Changing a nanobody against an Enterobacterales core-binding domain protein

The target is a core-binding (CB) domain-containing protein from Enterobacterales, possibly a single domain of it: MTFEQLLEEYFFARLLRPDTQSCYCTAVNQFTHWRNVLPAEVTPHMVLEWRHYLLNVRCIKPVSWNHYMRHMRALYNFAIEQGLLEQFINPFQKTSLWESRKKKKTLTRE

The starting binder is a nanobody of 113 residues: QVQLQESGGGLVQPGGSLRLSCAASGTISSTFMLGWYRQAPGKERELVASITSGGNTSYAESVEGRFTISRDNVKNTLYLQMNSLKPEDTAMYYCRDILSDSWGQGTQVTVSS

Predicted complex (target, then binder):
Amino acid sequence: MTFEQLLEEYFFARLLRPDTQSCYCTAVNQFTHWRNVLPAEVTPHMVLEWRHYLLNVRCIKPVSWNHYMRHMRALYNFAIEQGLLEQFINPFQKTSLWESRKKKKTLTRE
Amino acid sequence: QVQLQESGGGLVQPGGSLRLSCAASGTISSTFMLGWYRQAPGKERELVASITSGGNTSYAESVEGRFTISRDNVKNTLYLQMNSLKPEDTAMYYCRDILSDSWGQGTQVTVSS
């Protein structure tokens, strides 16, 4: 299962506006440009490495990081709930990661 | 890297139609999701239509029912059929490979009497 296949399944199951679809694509693109791996290969440790890269190397704003996290988390929750990824802990789940500093947390959205 | 080139813009009267084309070159896998954006003078660029490689389409409310997005995966060409055009559709239109974040240079559409 590739990220493109996962996005296709998600967009088929959800009637999203184009700008919302684009937000999911942007989050996936940011991750895959940094690390070329399959969805099943992503670990919580990788997500922490990604956070360090985005915040400390690319110096993006924390709010942008939280935005990417929200979309990736929703995508993986869908994938696990639909059995598209076998018995998989969601690597983007907040309880698996340290909380972002500074900014008010954004609750998971679909 | 995907390279994108728009064509088909022009001047048209209200109620008229235009068909925009966007030719994509480069790596085929980077064309998962294609979209048409538009930017009117002094306005932010907005996404008006999107299509996935599997044919899943979505439209902004402002164009739903009037615009039809389609793609030819063999030719890597994206189309936008624009019907019942209004003056407020006047803008520079851009195609984008949304997943790879590649943009074309744009084609002007002007709707005026």

The target site is mostly helical. Glu4, Leu7, Glu8, Phe11 and Phe12 precede a loop at Leu16 and Arg17, followed by a helical stretch from Pro18 to Asn29. The binder's CDR1 loop rests Phe32 on the first stretch, CDR2 hydrogen-bonds to target Glu8, Phe11, Leu16 and Gln21, and CDR3 lies against target Glu4, Ser22 and Cys25. Numbering is sequential along each chain and follows no antibody scheme.

All structures and outcomes here are computed, not measured. Each variant is made from, and compared with, the working design, meaning the best so far.

Suppose the binder gets glutamine in place of Ser29 and arginine in place of Tyr59. What happens to binding?

Prediction: Binding decreases sharply. Beforehand, Ser29 has no consistent target contact and Tyr59 only grazes target Pro18. The variant cannot be placed reliably, and such sparse contacts do not explain why.

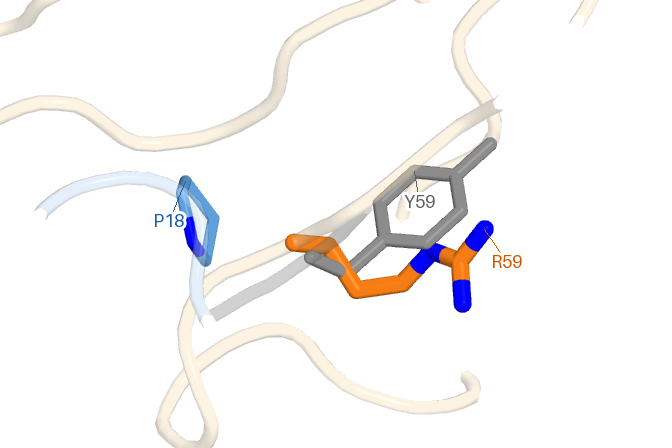
Arginine in place of binder Tyr59 near target Pro18, with the old side chain gray, the new one orange and the target blue. The close-ups each come from a single predicted structure, whose polar contacts are dashed; the text goes by what most predictions agree on, which may be fewer bonds.

Does leucine in place of binder Ser58 tighten or loosen the modelled complex?

Prediction: It loosens the complex greatly. Ser58 hydrogen-bonds to the backbone of target Leu16 and sits against Pro18. With leucine, no clear binding position emerges, perhaps because it is bulkier and lacks the hydroxyl.

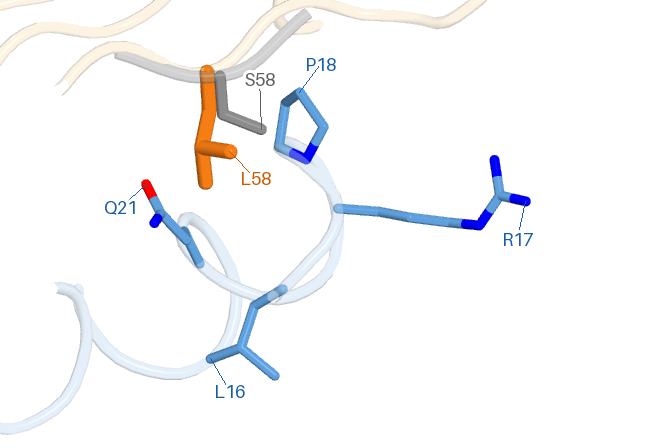
Leucine in place of binder Ser58, with target Leu16, Arg17, Pro18 and Gln21.

If you tried tryptophan in place of binder Ile98, what would you anticipate?

Prediction: A decline. Ile98 fits against target Ser22 and Cys25, whereas the variant's placement is uncertain. The broad indole ring may be too large for this patch of helix.

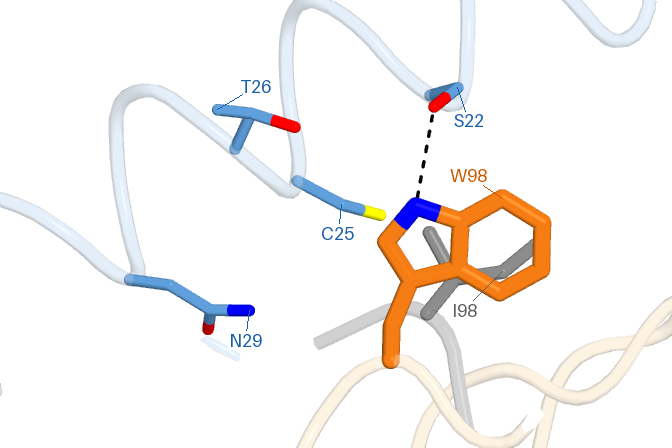
Tryptophan in place of binder Ile98, with target Ser22, Cys25, Thr26 and Asn29.

What happens to binding with asparagine in place of binder Ser100?

Prediction: Binding increases. Serine has no lasting target contact, while the longer asparagine just reaches target Asn29. So light a touch hardly explains the gain. Asn100 enters the working design.

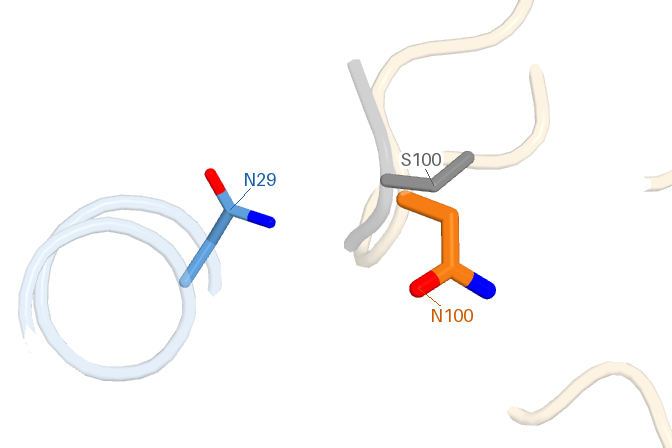
Asparagine in place of binder Ser100, with target Asn29.

Do threonine in place of binder Ser50 and glycine in place of Thr52 tighten or loosen the modelled complex?

Prediction: They loosen it greatly, leaving no dependable arrangement. Ser50 hydrogen-bonds to target Gln21, and Thr52 both bonds to and lies against target Glu8. Threonine retains a hydroxyl while glycine removes a whole side chain, making position 52 the likelier cause, though neither change is isolated.

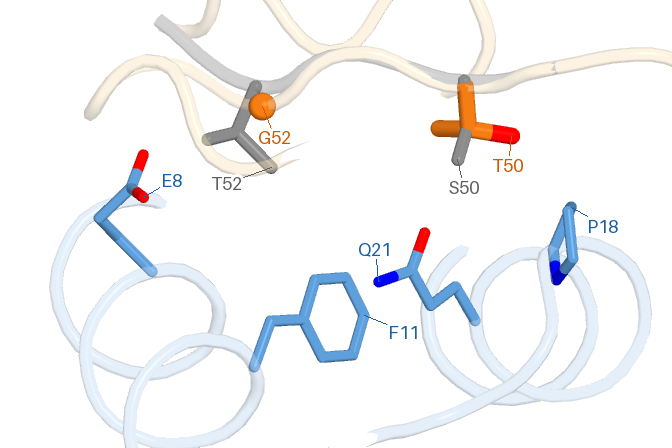
Threonine in place of binder Ser50 and glycine in place of Thr52, overlaid on the earlier pose, with target Glu8, Phe11, Pro18 and Gln21.

What would you anticipate from arginine in place of binder Phe32?

Prediction: A steep decline. In the working design, Phe32 nestles among target Glu4, Leu7, Glu8, Phe11 and Cys25. Arginine forms a salt bridge with target Glu4 instead, and the binder sits differently. The charge pair apparently cannot replace the ring's broad packing.

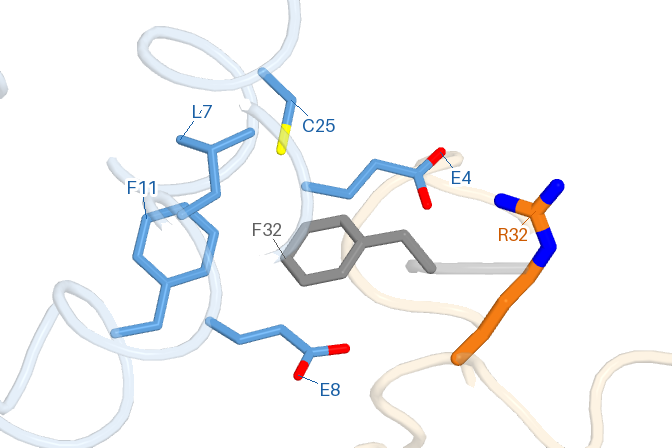
Arginine in place of binder Phe32, with target Glu4, Leu7, Glu8, Phe11 and Cys25.

Suppose the binder gets asparagine in place of Ser53 and isoleucine in place of Ser58. What happens to binding?

Prediction: Binding falls sharply, with no convincing placement. Ser53 only brushes target Glu8, while Ser58 bonds to the backbone of target Leu16. Losing that hydroxyl again is a plausible cause, though Asn53 may contribute.

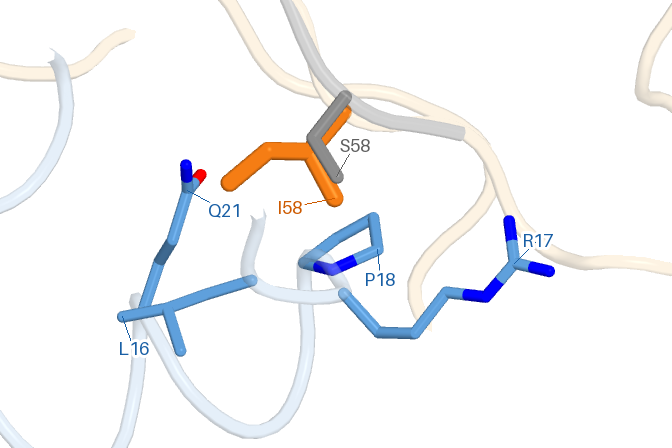
Isoleucine in place of binder Ser58, overlaid on the earlier pose, with target Leu16, Arg17, Pro18 and Gln21.

Do glycine in place of binder Ser53 and leucine in place of Gly54 tighten or loosen the modelled complex?

Prediction: They loosen it greatly, and its geometry becomes uncertain. Ser53 scarcely meets target Glu8, but the Gly54 backbone hydrogen-bonds to it. Glycine allows backbone angles that other residues resist, so shifting it along the loop may distort this turn.

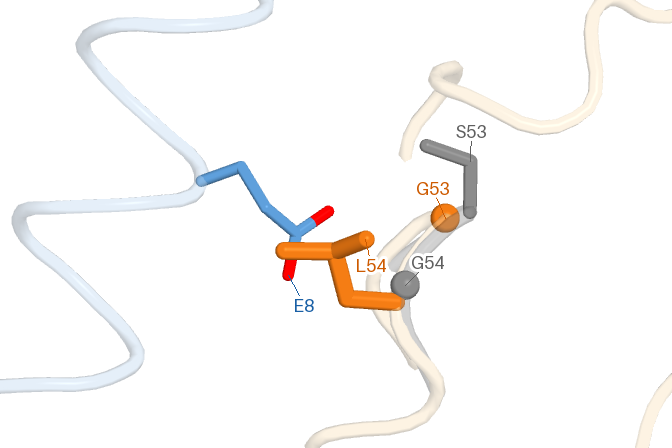
Glycine in place of binder Ser53 and leucine in place of Gly54, overlaid on the earlier pose, with target Glu8.

If you tried leucine in place of binder Phe32 and valine in place of Gly54, what would you anticipate?

Prediction: A large decline. The binder shifts, Leu32 merely skims target Glu8, and Val54 lacks glycine's backbone bond to that residue. Either the lost ring packing or the lost bond could be responsible.

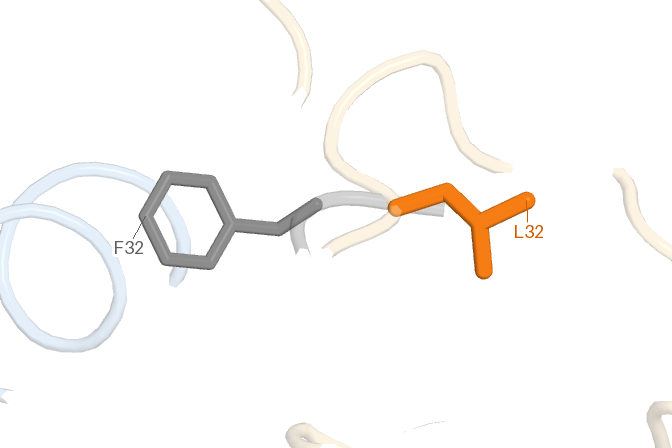
Leucine in place of binder Phe32, with the old binder overlaid on the new pose and no target residue close enough to draw.

What happens to binding with leucine in place of binder Met33 and serine in place of Gly54?

Prediction: Binding drops steeply. Met33 lies against target Phe11, Gln21 and Cys25. In the repositioned variant, Leu33 meets target Phe11 and bonds through its backbone to target Glu8, while Ser54 loses glycine's bond there. Even a small side chain may disturb that turn, but the pairing leaves the cause open.

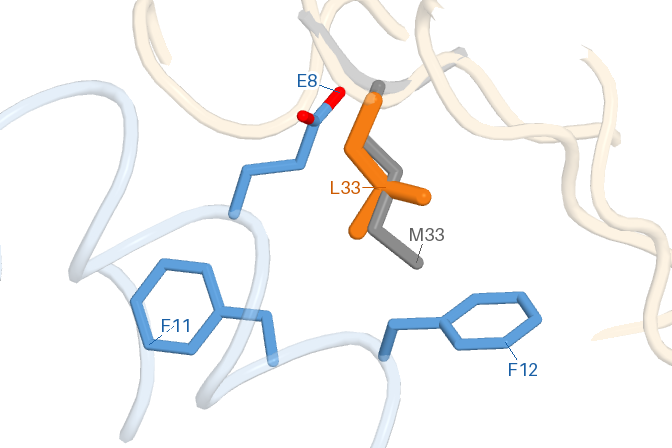
Leucine in place of binder Met33, with the old binder overlaid on the new pose, beside target Glu8, Phe11 and Phe12.

Does tyrosine in place of binder Phe32 tighten or loosen the modelled complex?

Prediction: It loosens the complex greatly, and no trustworthy fit remains. Tyrosine adds only a hydroxyl to the ring lying against target Leu7, Phe11 and their neighbours. That spot may offer it neither room nor a hydrogen-bond partner.

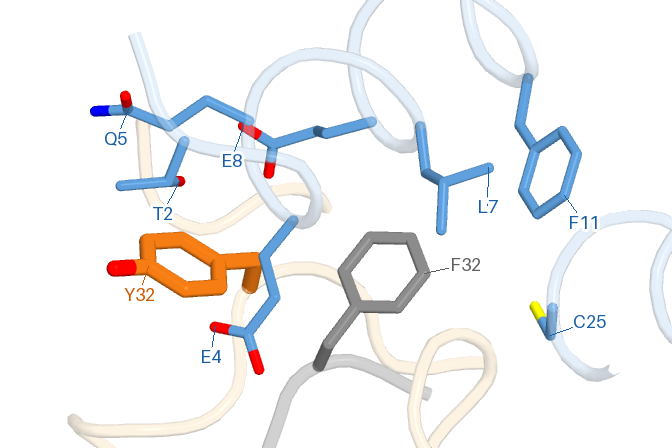
Tyrosine in place of binder Phe32, with target residues including Glu4, Leu7, Glu8, Phe11 and Cys25.

What would you anticipate from asparagine in place of binder Ser58 and threonine in place of Asn100?

Prediction: A large decline, with the binder's position unresolved. Ser58 bonds to the backbone of target Leu16, whereas Asn100 only grazes target Asn29. If position 58 is responsible, polarity alone is not enough there and small size may matter too.

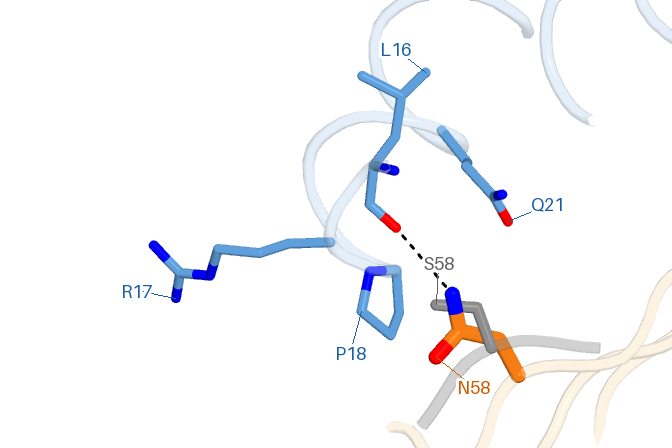
Asparagine in place of binder Ser58, with target Leu16, Arg17, Pro18 and Gln21.

Do leucine in place of binder Met33 and threonine in place of Ser50 tighten or loosen the modelled complex?

Prediction: They tighten it. Thr50 keeps the hydrogen bond to target Gln21 and adds packing against Pro18, plausibly through its extra methyl group. Leu33 retains target Cys25 but gives up Phe11 and Gln21, and binder Asn56 also stops resting on target Phe11. The contacts point toward threonine, though neither change is isolated. Both enter the working design.

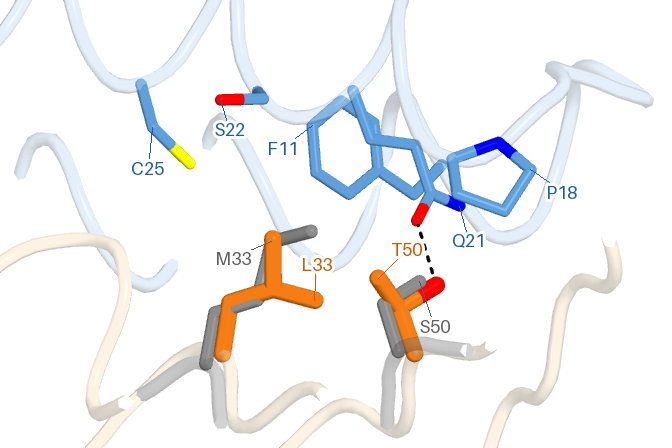
Leucine in place of binder Met33 and threonine in place of Ser50, with target Phe11, Pro18, Gln21, Ser22 and Cys25.

If you tried methionine in place of binder Leu33 and aspartate in place of Asn100, what would you anticipate?

Prediction: An improvement. The longer, flexible methionine regains target Phe11 and Gln21 while keeping Cys25. Neither residue at position 100 holds a target contact here, but neighbouring binder Leu99 trades target Glu4 for Asn29. Restored packing, an indirect effect of aspartate, or both could explain the gain. Both changes are carried forward.

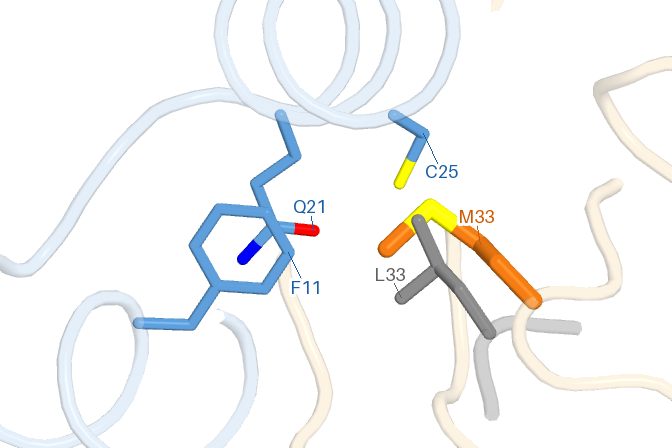
Methionine in place of binder Leu33, with target Phe11, Gln21 and Cys25.

Suppose the binder gets tryptophan in place of Thr50. What happens to binding?

Prediction: Binding decreases sharply. Thr50 tucks against target Pro18 and bonds to Gln21, while the variant finds no reliable seat. Tryptophan probably overfills a space that accepts serine or threonine.

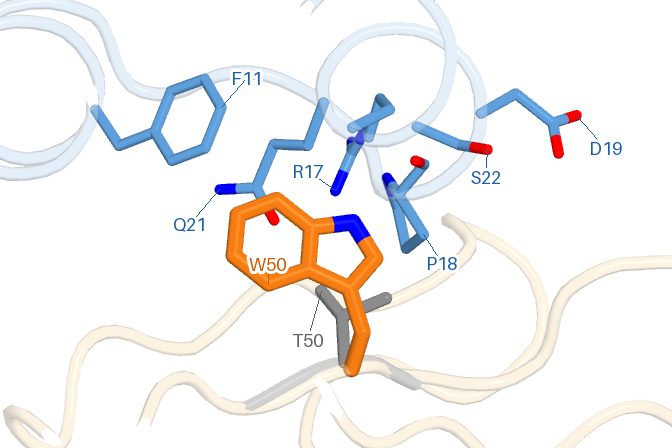
Tryptophan in place of binder Thr50, overlaid on the earlier pose, with target residues including Phe11, Pro18 and Gln21.

Do serine in place of binder Gly54 and proline in place of Ile98 tighten or loosen the modelled complex?

Prediction: They loosen it greatly, leaving the arrangement in doubt. Gly54 bonds to target Glu8, and Ile98 leans on target Ser22. Serine may strain the CDR2 turn, and proline's rigid ring may reshape CDR3; their effects cannot be separated.

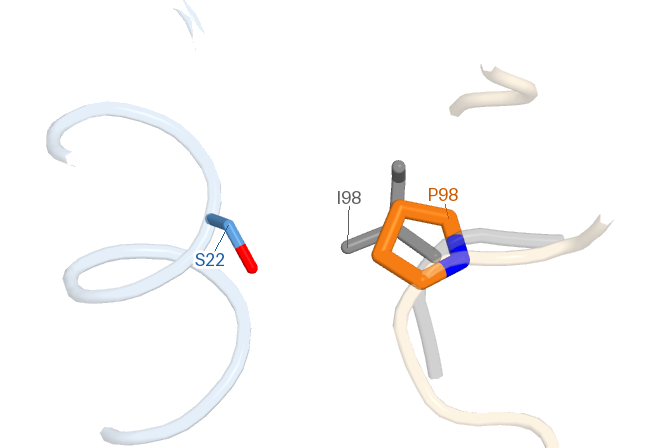
Proline in place of binder Ile98, overlaid on the earlier pose, with target Ser22.

What would you anticipate from lysine in place of binder Tyr59 and alanine in place of Leu99?

Prediction: A steep decline. The Tyr59 backbone now bonds to target Arg17, but Lys59 only brushes target Pro18, and binder Glu64 loses its salt bridge to Arg17. Ala99 exchanges leucine's packing against target Cys25 and Asn29 for a backbone bond to Asn29. Binder Leu47 and Thr52 gain contact with target Asp19 and Phe11 respectively, apparently too little to compensate. Positive charge near the arginine and lost nonpolar surface are both plausible causes.

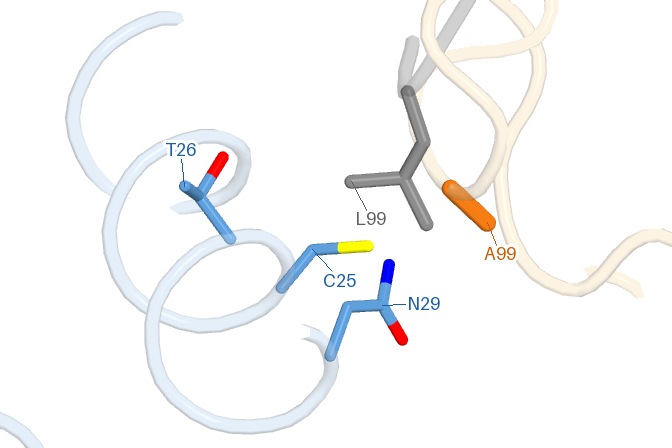
Alanine in place of binder Leu99, with target Cys25, Thr26 and Asn29.

What happens to binding with leucine in place of binder Phe32 on its own?

Prediction: Binding falls sharply. Phe32 covers target Glu4, Leu7, Phe11 and Cys25, and with leucine the binder has no well-defined position. Hydrophobicity alone seems insufficient, suggesting that the ring's size and flatness matter.

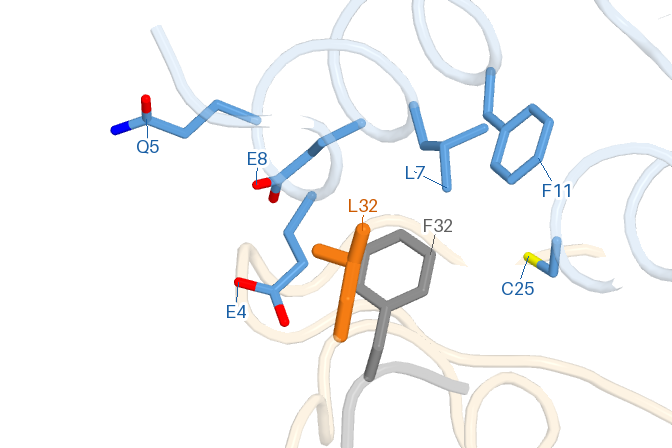
Leucine in place of binder Phe32, with target residues including Glu4, Leu7, Phe11 and Cys25.

The best design overall is the one that restores Met33 and introduces Asp100. It differs from the start by threonine in place of Ser50 and aspartate in place of Ser100, and is predicted to bind far better, with a confidently modelled interface.

Its sequence is: QVQLQESGGGLVQPGGSLRLSCAASGTISSTFMLGWYRQAPGKERELVATITSGGNTSYAESVEGRFTISRDNVKNTLYLQMNSLKPEDTAMYYCRDILDDSWGQGTQVTVSS

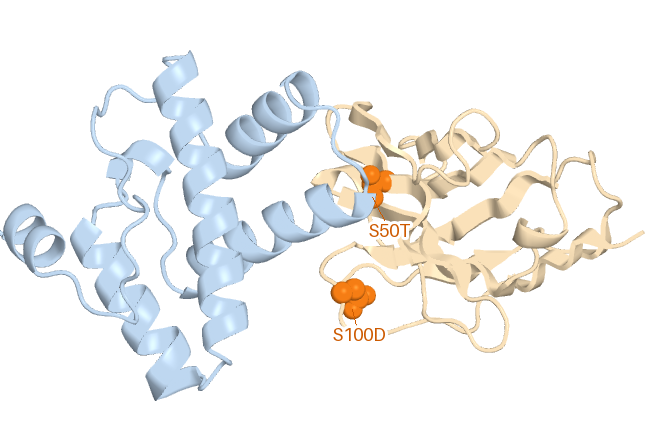
The whole final complex, with the target pale blue, the binder pale orange and the side chains that differ from the start as orange spheres.

Against this target, the predictions favor phenylalanine at binder position 32, lying on the patch around target Leu7, Phe11 and Cys25. Arginine, tyrosine and leucine each fare far worse there. Beside it, binder Met33 reaches more of the target than leucine does, although leucine appears in one improved variant.

In CDR2, they favor small residues that hydrogen-bond: binder Thr50 to target Gln21, binder Thr52 and Gly54 to target Glu8, and binder Ser58 to the backbone of target Leu16. Every variant replacing Thr52, Gly54 or Ser58 fares far worse, though of these only Ser58 is changed alone. Binder Asn56 adds contacts with target Phe11 and Gln21, while the binder's Tyr59 backbone and framework Glu64 hold target Arg17.

In CDR3, they favor medium-sized nonpolar side chains, Ile98 and Leu99, against target Ser22, Cys25 and Asn29. Asparagine and aspartate at binder position 100 both appear in improved designs, for reasons the contacts leave unclear. Overall, the predictions favor modest changes around a preserved core, and argue against adding bulk at binder positions 50, 58 or 98, giving position 54 a side chain, or replacing the ring of Phe32.